Computed redesign of a minibinder against a sigma-70 region 4 domain protein

The target is the RNA polymerase sigma-70 region 4 domain-containing protein from Bacillaceae, and the binder is a 93-residue minibinder.

Target sequence: MIETTRLIFRSYNAIIKDLDVLRDLLEVTMQERENWWIGGRLFHSVPLDNAAKRVDMLSFRIEKLSEAIDELEEKKRLIQNKLSELDGIEYKVAYKRYVEGKDLQQIADEVDRSHDHVRRINSRLNATSMPQTG

Starting binder, the first working design: DDQLLIIVDIFLIMASHMLVILEVRADIDGPTVSGGDKDDDYEEDDDDEEDKEKIKQVIELAYQMREIAENDDDDEEEEKLLEKIEKIMEKVV

Co-folded model of the target and the binder:
């Protein structure tokens, strides 16, 4: 129950992190392509066919990153809807904390529980997430 | 139960998410993109291949849980399958 809750919301956070990484990579890749277009800073640093190949390679990467971002945005939306349908105090606390970004006092008020109860649930959600980085 | 099916759907979406990540890595670093000389894209990462197999196993287990939940309310078998999925997802996530 708490273990399932912890795993599910850790996995939700993984989608958020991956989206951030893909968005950053897309922005960097688009910036790099601007350097190789005609009039770009690097266009004259190589033969014309080499500049064209770089634009093509970067354009392919931009297309694939954009497609992946769109797919993950939809999966994020679908998961958020599914998470909101889960019953139980542990799921409700986790949703309000990780998806809605609320603090523990606000969560306690909304779920009609003591602050200590919510704090214990939050502590259990984090209890086995310690990495063993030897 | 409707709660269990929601959890199964969540795991299927998460497995799909991981497949999207693996696919975009292959597309960006794959040998089909001409123009990269000297980039070392000879083989897939061994970790990526292990992750693909784990993801496929999660999908198969989730499908089995859905079949049991829809056709046969065997709560003990459903719980066993959920534990297997959780064990695998802990390693991938």
């Amino acid at each position: 129950m708490i273990e399932t809750t912890r795993l599910i919301f850790r996995s939700y956070n993984a989608i958020i992190k991956d989206l951030d990484v893909l968005r950053d990579l897309l922005e960097v890749t688009m910036q790099e392509r601007e350097n190789w277009w005609i009039g770009g800073r690097l266009f004259h640093s190589v033969p014309l066919d080499n500049a064209a190949k770089r634009v093509d390679m970067l354009s392919f990467r931009i297309e694939k990153l954009s497609e992946a971002i769109d797919e993950l945005e939809e999966k994020k939306r679908l998961i958020q809807n599914k998470l909101s349908e889960l019953d139980g105090i542990e799921y409700k606390v986790a949703y309000k904390r990780y998806v809605e970004g609320k603090d523990l006092q606000q969560i306690a008020d909304e779920v009609d529980r003591s602050h200590d109860h919510v704090r214990r649930i939050n502590s259990r959600l984090n209890a086995t997430s310690m990495p063993q980085t030897g | 139960d409707d709660q269990l099916l929601i959890i199964v759907d969540i795991f299927l979406i998460m497995a799909s998410h991981m497949l999207v990540i693996l696919e975009v890595r292959a597309d960006i670093d794959g040998p089909t993109v001409s123009g990269g000389d000297k980039d070392d894209d000879y083989e897939e990462d061994d970790d990526d291949e292990e992750d693909k197999e784990k993801i496929k196993q999660v999908i198969e287990l989730a499908y089995q849980m859905r079949e049991i939940a829809e056709n046969d309310d065997d709560d003990e078998e459903e719980e066993k399958l959920l534990e297997k999925i959780e064990k695998i997802m802990e390693k991938v996530v």

Every structure and every effect reported here is computed, resting on how a structure prediction model rates the interface, and none has been measured.

The first mutant, I13L + E90S, is predicted to bind about as well as the working design. In the binder's first helix, I13 lies against target residues K75, L78 and I79, and L13 keeps the last two. In the third helix, E90 forms a salt bridge with target R10, whereas S90 has only a slight contact with L7. Leucine is as hydrophobic as isoleucine, which may be why the first replacement is tolerated; the loss of the salt bridge has no visible cost in this pair. The working design is unchanged.

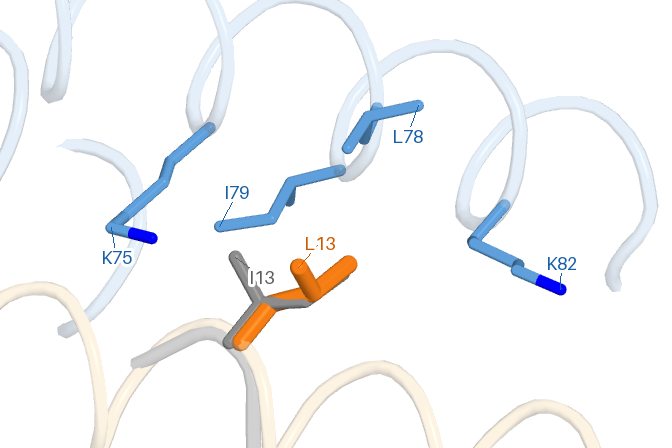
Close-up of I13L, with the old side chain gray, the new one orange, and target residues K75, L78, I79 and K82 blue. The close-ups each come from a single predicted structure, whose polar contacts are dashed; the text goes by what most predictions agree on, which may be fewer bonds.

The I7E + E86W mutant is expected to be a weaker binder. In helix 1, I7 sits against target T4 and I8; E7 keeps T4, loses I8 and gains a hydrogen bond to Y91. In helix 3, E86 hydrogen-bonds to T4 and also touches L7, while W86 retains only L7. Binder Q3 loses its hydrogen bonds to the side chain of D87 and the backbone of E85. A charged side chain probably suits the spot beside I8 poorly, but the pair does not show which replacement does the harm. Neither is kept.

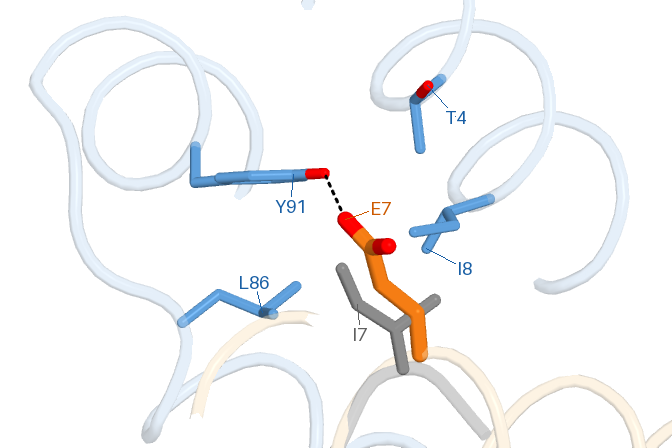
Close-up of I7E, with target residues T4, I8, L86 and Y91.

With Q3R + D27K, predicted binding does not change appreciably. Near the start of helix 1, Q3 hydrogen-bonds to the backbone of target E85 and D87 and to the D87 side chain, and it rests against L86 and D87. R3 gives all of this up and lies against Y91 instead. Further along the helix, D27 touches target F60 and K64, and K27 touches only K64. Arginine's positive charge may suit a neighborhood containing E85 and D87, offsetting the lost hydrogen bonds. The working design stays as it was.

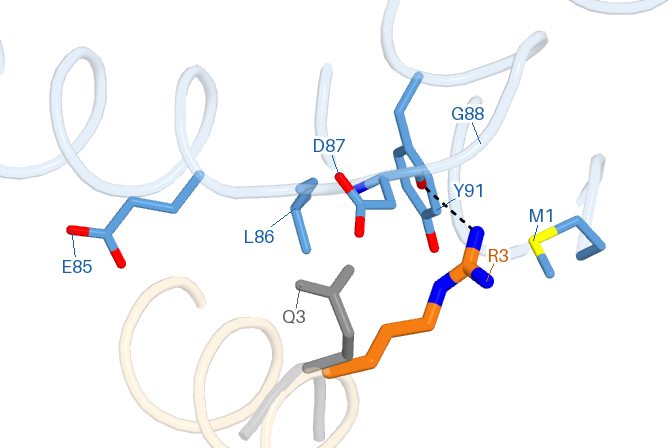
Close-up of Q3R, with target residues M1, E85, L86, D87, G88 and Y91.

The next mutant, Q3I + E86P + E90F, is predicted to weaken binding. I3 loses every hydrogen bond made by Q3 and keeps only a faint contact with target L86. P86 touches target E3 and T4 but no longer hydrogen-bonds to T4, and F90 lies against R10 in place of the salt bridge. Elsewhere, binder V24 loses K64 and V93 loses S11. Isoleucine offers neither charge nor hydrogen bonding at position 3, a likely handicap beside E85 and D87, though three replacements share the result. None is carried forward.

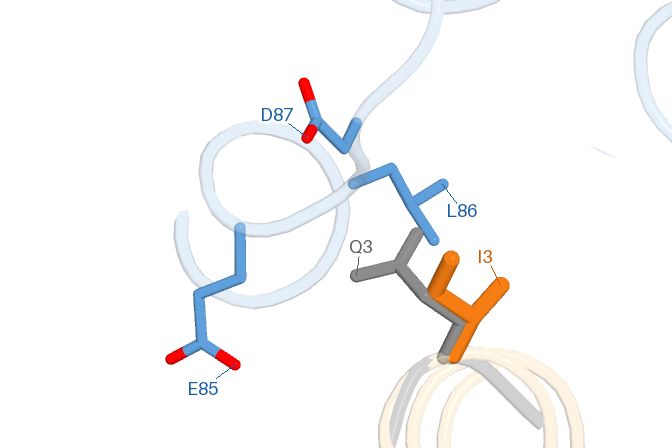
Close-up of Q3I, with target residues E85, L86 and D87.

The I10L + M14F mutant is predicted to strengthen binding, and both replacements enter the working design. These helix 1 residues face hydrophobic parts of the target. I10 touches I8, K82, L83 and L86; L10 exchanges L86 for I79. M14 touches I8, S11 and I79, and F14 keeps all three while adding I15. Nearby, binder I13 trades L78 for K82, and the backbone of E90 gains a hydrogen bond to R10. The larger, aromatic side chain at position 14 plausibly helps by covering more hydrophobic surface, but the two replacements are not separated.

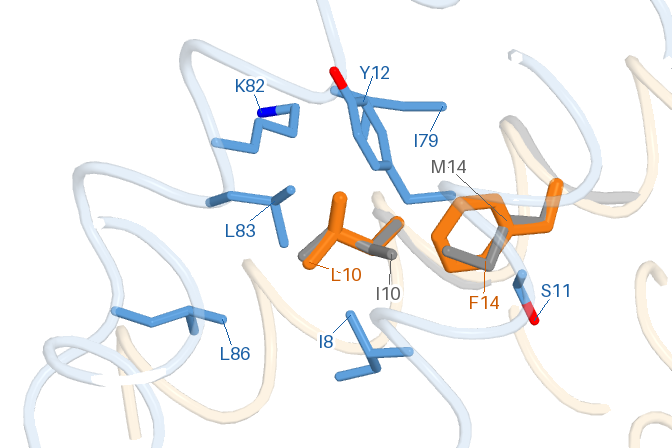
Close-up of I10L and M14F, with target residues I8, S11, Y12, I79, K82, L83 and L86.

Against this updated working design, Q3Y + L10Y is expected to be a weaker binder. Y3 touches target M1 and L86 but makes none of the hydrogen bonds of Q3. Y10 gains hydrogen bonds to the backbone of I8 and Y12 and to the S11 side chain, yet loses contact with K82. Binder F14 also loses I8 and I79. Two bulky aromatic residues at positions 10 and 14 may compete for space, although the change at position 3 could matter as much. The working design keeps Q3 and L10.

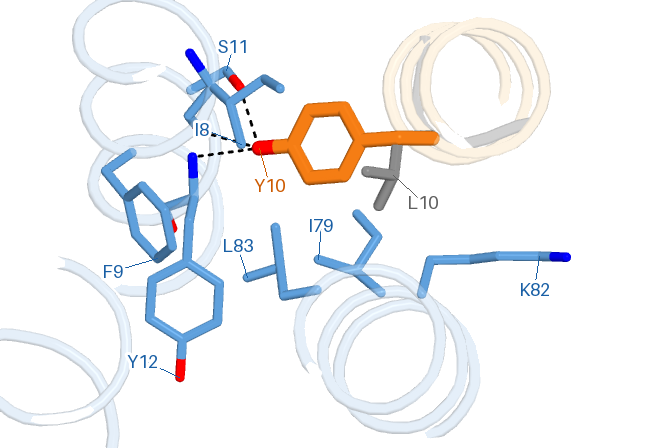
Close-up of L10Y, with target residues I8, F9, S11, Y12, I79, K82 and L83.

F14L + H17F leaves predicted binding about level with the working design. L14 still reaches S11, I15 and I79 but loses I8. One turn along helix 1, H17 touches A14, I15 and L72 and hydrogen-bonds to D18; F17 loses A14 and the hydrogen bond, keeps I15 and L72, and adds L19 and K75. Other contacts shift both ways: binder I7 gains T4, for example, while the backbone of E90 loses its hydrogen bond to R10. The extra hydrophobic contact of F17 may offset what the smaller L14 gives up. Neither replacement is adopted.

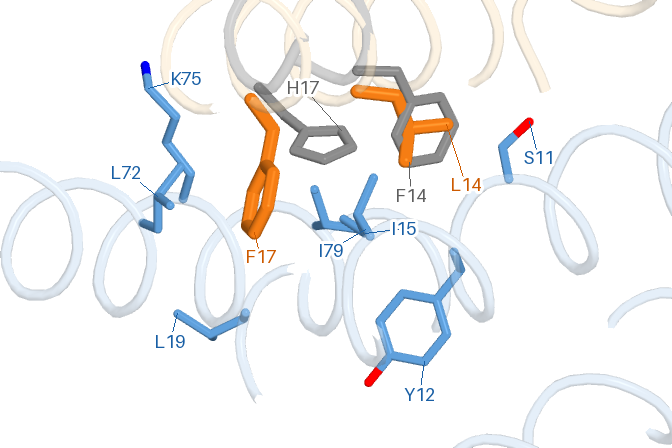
Close-up of F14L and H17F, with target residues S11, Y12, I15, L19, L72, K75 and I79.

The triple mutant I7F + I21N + M89Y is predicted to weaken binding. At the changed positions, the contacts look richer. I7 touches only I8 in the working design, while F7 reaches T4, I8, L86 and Y91. N21 hydrogen-bonds to D18, which I21 merely touches, and Y89 keeps the L7 contact of M89 while adding a hydrogen bond to S11. The losses lie elsewhere: Q3 no longer hydrogen-bonds to the E85 backbone, F11 leaves L7, and S16 loses its hydrogen bond to K75. The larger F7 may disturb its surroundings, but the contacts do not settle the cause. The working design is retained.

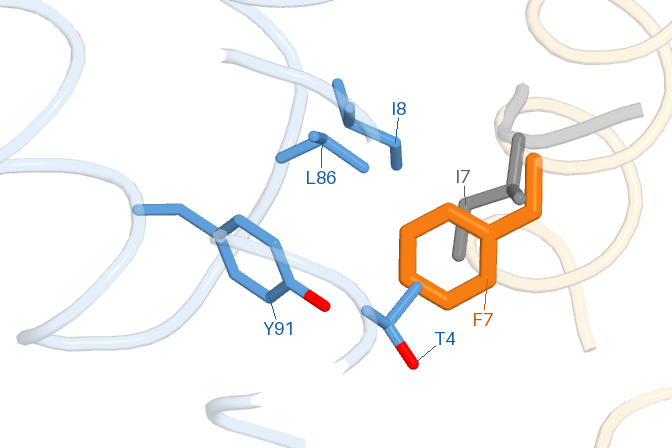
Close-up of I7F, with target residues T4, I8, L86 and Y91.

D9E + I28M + E86D is expected to be a far weaker binder. E9 preserves the contact and salt bridge that D9 makes with target K82. M28, near the end of helix 1, still touches R61 and L65, and its backbone gains a hydrogen bond to R61. D86 keeps L7 but loses both the hydrogen bond and the contact with T4. Binder V24 also loses K64, L65 and A68. Aspartate is shorter than glutamate and may fail to reach T4, though that alone hardly explains so large a drop. All three replacements are dropped.

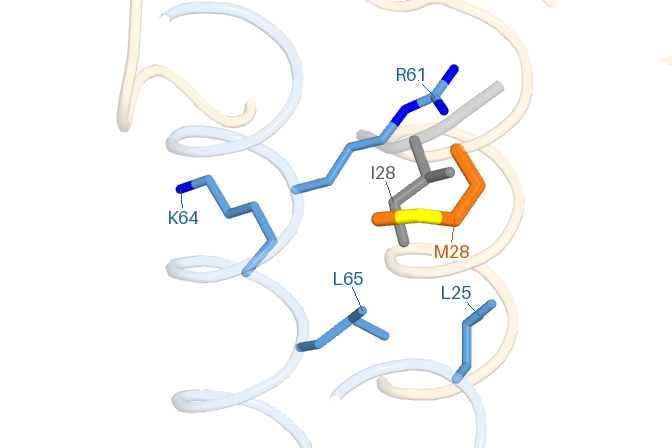
Close-up of I28M, with target residues L25, R61, K64 and L65.

The I6V + F11Y + I21V mutant is predicted to strengthen binding, and all three replacements join the working design. In helix 1, V6 keeps the I6 contacts with K82, E85 and L86. Y11 holds on to L7 and adds I8, and V21 keeps D18 and adds L72. Elsewhere, I7 gains T4, L10 gains L86 and H17 gains K75, while I13 loses K82 and H17 loses A14 and its hydrogen bond to D18. The wider hydrophobic contact around I8, L72 and L86 may contribute, but no single replacement can be credited.

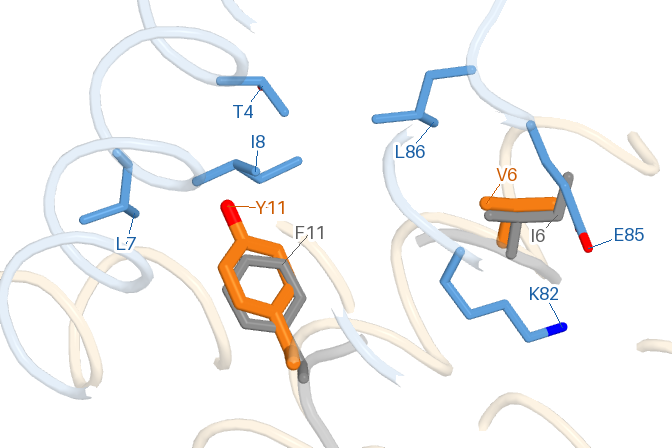
Close-up of I6V and F11Y, with target residues T4, L7, I8, K82, E85 and L86.

Measured against the new working design, L10M + F14Y + H17F is predicted to weaken binding. M10 loses I79 but keeps I8, K82, L83 and L86. Y14 retains every contact of F14 and adds a hydrogen bond to the backbone of I8. F17 touches the same residues as H17: I15, L72 and K75. Binder I13 gains L78, and Q3 loses its hydrogen bond to the E85 backbone. These modest differences do not clearly explain the result, and L10, F14 and H17 remain.

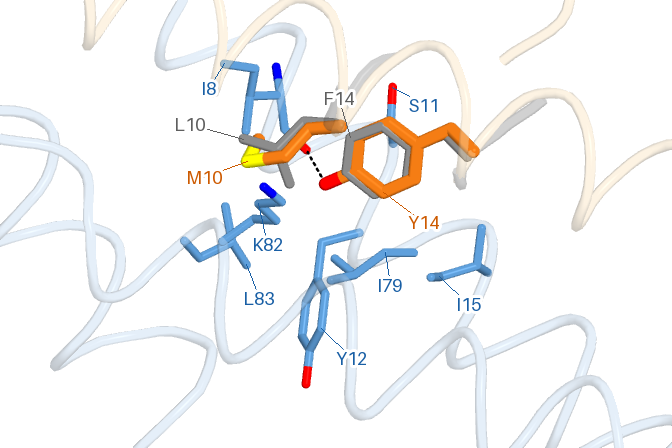
Close-up of L10M and F14Y, with target residues I8, S11, Y12, I15, I79, K82 and L83.

For I13L + I28V, predicted binding is essentially unchanged. L13 exchanges K75 for L78 and keeps I79. V28 keeps the contacts of I28 with R61 and L65, along with the backbone hydrogen bond to R61. Binder V21 gains L22, and E86 loses its contact with T4. Both replacements swap one hydrophobic side chain for another of similar size, which probably explains the small effect. The working design stands.

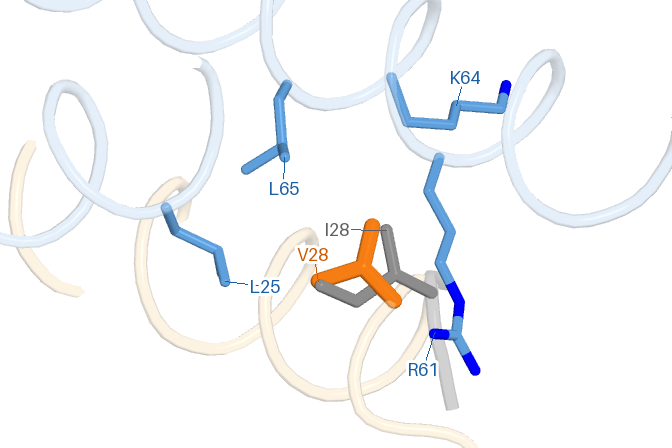
Close-up of I28V, with target residues L25, R61, K64 and L65.

Q3N + I13L is also predicted to match the working design. N3 stays against L86 and D87 and hydrogen-bonds to the D87 backbone, but it loses the hydrogen bonds to the E85 backbone and the D87 side chain. L13 touches L78, I79 and K82 rather than K75 and I79. Asparagine is shorter than glutamine but equally polar, so it may preserve enough of the interaction. Neither replacement is taken up.

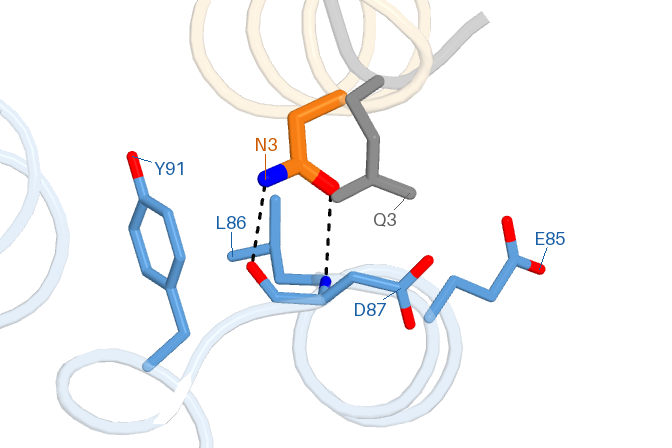
Close-up of Q3N, with target residues E85, L86, D87 and Y91.

D2H + D75K brings no appreciable change in predicted binding. Position 2, at the start of helix 1, and position 75, in helix 3, have no steady target contact before or after replacement. The one recorded loss is the hydrogen bond from Q3 to the E85 backbone. Changing charge at sites away from the interface probably has little direct influence. D2 and D75 stay.

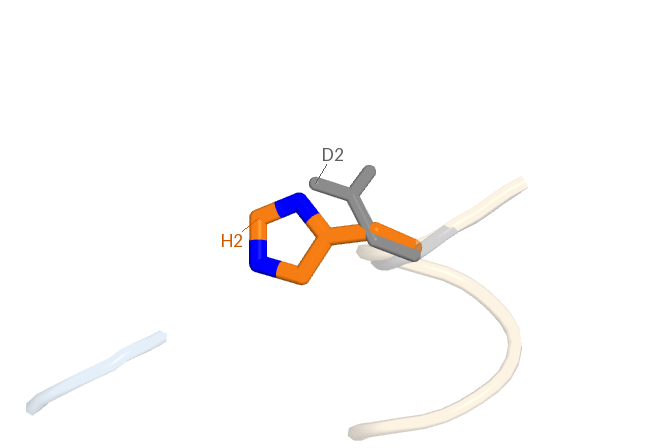
Close-up of D2H, where no target residue is close enough to be drawn.

With Q3N + K80R, predicted binding again holds steady. N3 touches L86 and D87 and hydrogen-bonds to the D87 backbone, with the other Q3 hydrogen bonds gone. In helix 3, neither K80 nor R80 has a steady target contact, and both are positively charged, so little effect would be expected there. The working design is not altered.

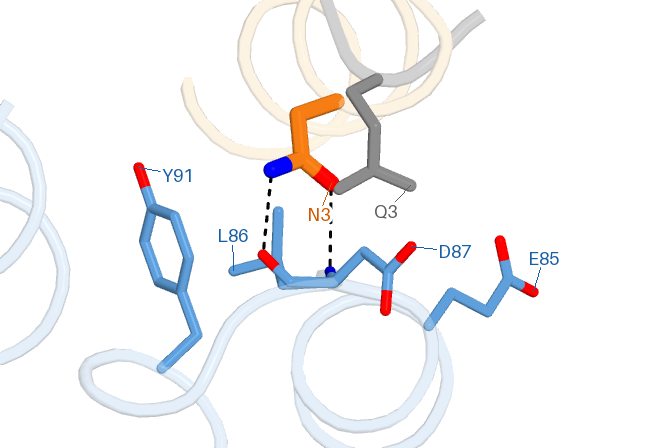
Close-up of Q3N in the Q3N + K80R mutant, with target residues E85, L86, D87 and Y91.

The D2H + I13L + P31T mutant is expected to bind about as strongly as the working design. H2 only grazes E85, and L13 exchanges K75 for L78. In the loop after helix 1, P31 has no steady contact, but T31 reaches M57 and F60 and hydrogen-bonds to R61 through both backbone and side chain. Q3 loses its hydrogen bond to the E85 backbone. The polar gains at T31 may be offset by losses elsewhere. No replacement is kept.

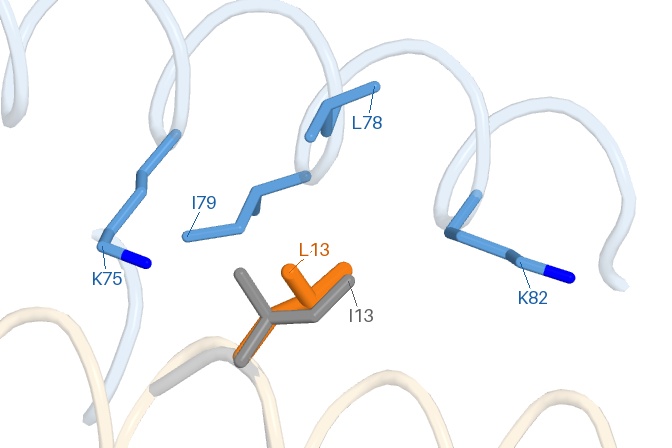
Close-up of I13L in the D2H + I13L + P31T mutant, with target residues K75, L78, I79 and K82.

L10Y + F14V leaves predicted binding much the same. Y10 hydrogen-bonds to the backbone of I8 and Y12 and to the S11 side chain, but loses K82 and L86. V14 keeps only I79 of the five residues F14 touches. Binder I7 and E86 lose T4 and Y11 loses L7, while I13 gains L78, H17 gains I79 and V21 gains L22. The smaller valine may leave room for Y10, whose new hydrogen bonds could compensate for lost hydrophobic contact. L10 and F14 remain in place.

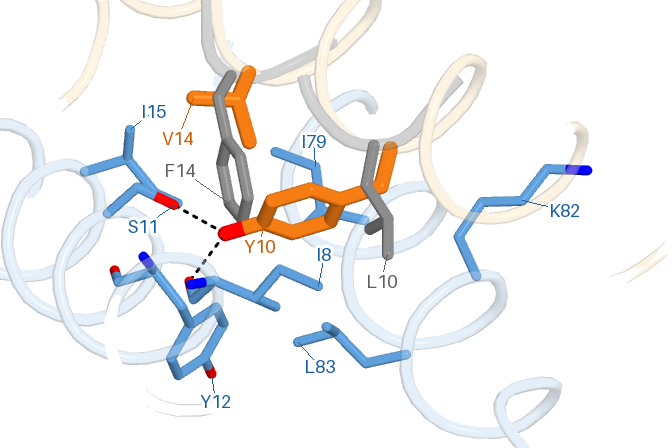
Close-up of L10Y and F14V, with target residues I8, S11, Y12, I15, I79, K82 and L83.

The overall best is therefore the starting design with I6V, I10L, F11Y, M14F and I21V, predicted to be a far stronger binder than the start.

Final binder: DDQLLVIVDLYLIFASHMLVVLEVRADIDGPTVSGGDKDDDYEEDDDDEEDKEKIKQVIELAYQMREIAENDDDDEEEEKLLEKIEKIMEKVV

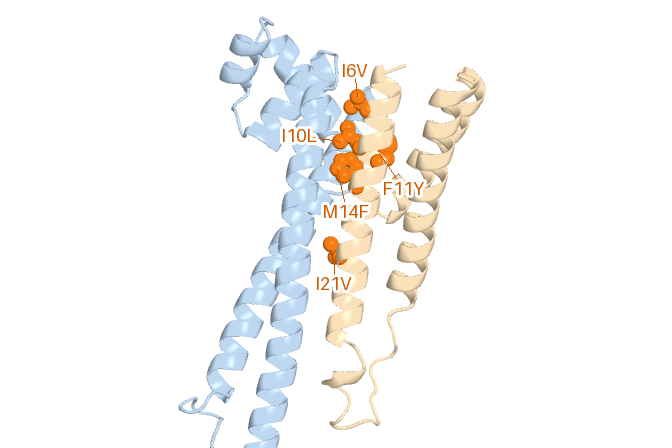
The whole final complex, with the target pale blue, the binder pale orange, and the side chains that differ from the start shown as orange spheres.

Taken together, the predictions favor a binder whose first helix presents a continuous hydrophobic face to the target. Positions 6, 7, 10, 11, 13, 14, 17, 20, 21, 24 and 28 carry most of it, meeting target residues such as L7, I8, I15, L65, L72, I79 and L83. Leucine at 10 and phenylalanine at 14 arrive together in a stronger mutant, as do valine at 6, tyrosine at 11 and valine at 21. Position 13 accepts isoleucine or leucine, and position 28 appears to accept valine.

Polar side chains belong around this face. Position 3 favors glutamine, with asparagine or arginine tolerated near E85 and D87; D9 pairs with K82, S16 hydrogen-bonds to K75, and E86 hydrogen-bonds to T4. The predictions advise against isoleucine or tyrosine at 3, glutamate or phenylalanine at 7, and tryptophan, proline or aspartate at 86, though each was tried only alongside other replacements. Added contacts alone are a poor guide: several mutants gain hydrogen bonds without any predicted gain in binding.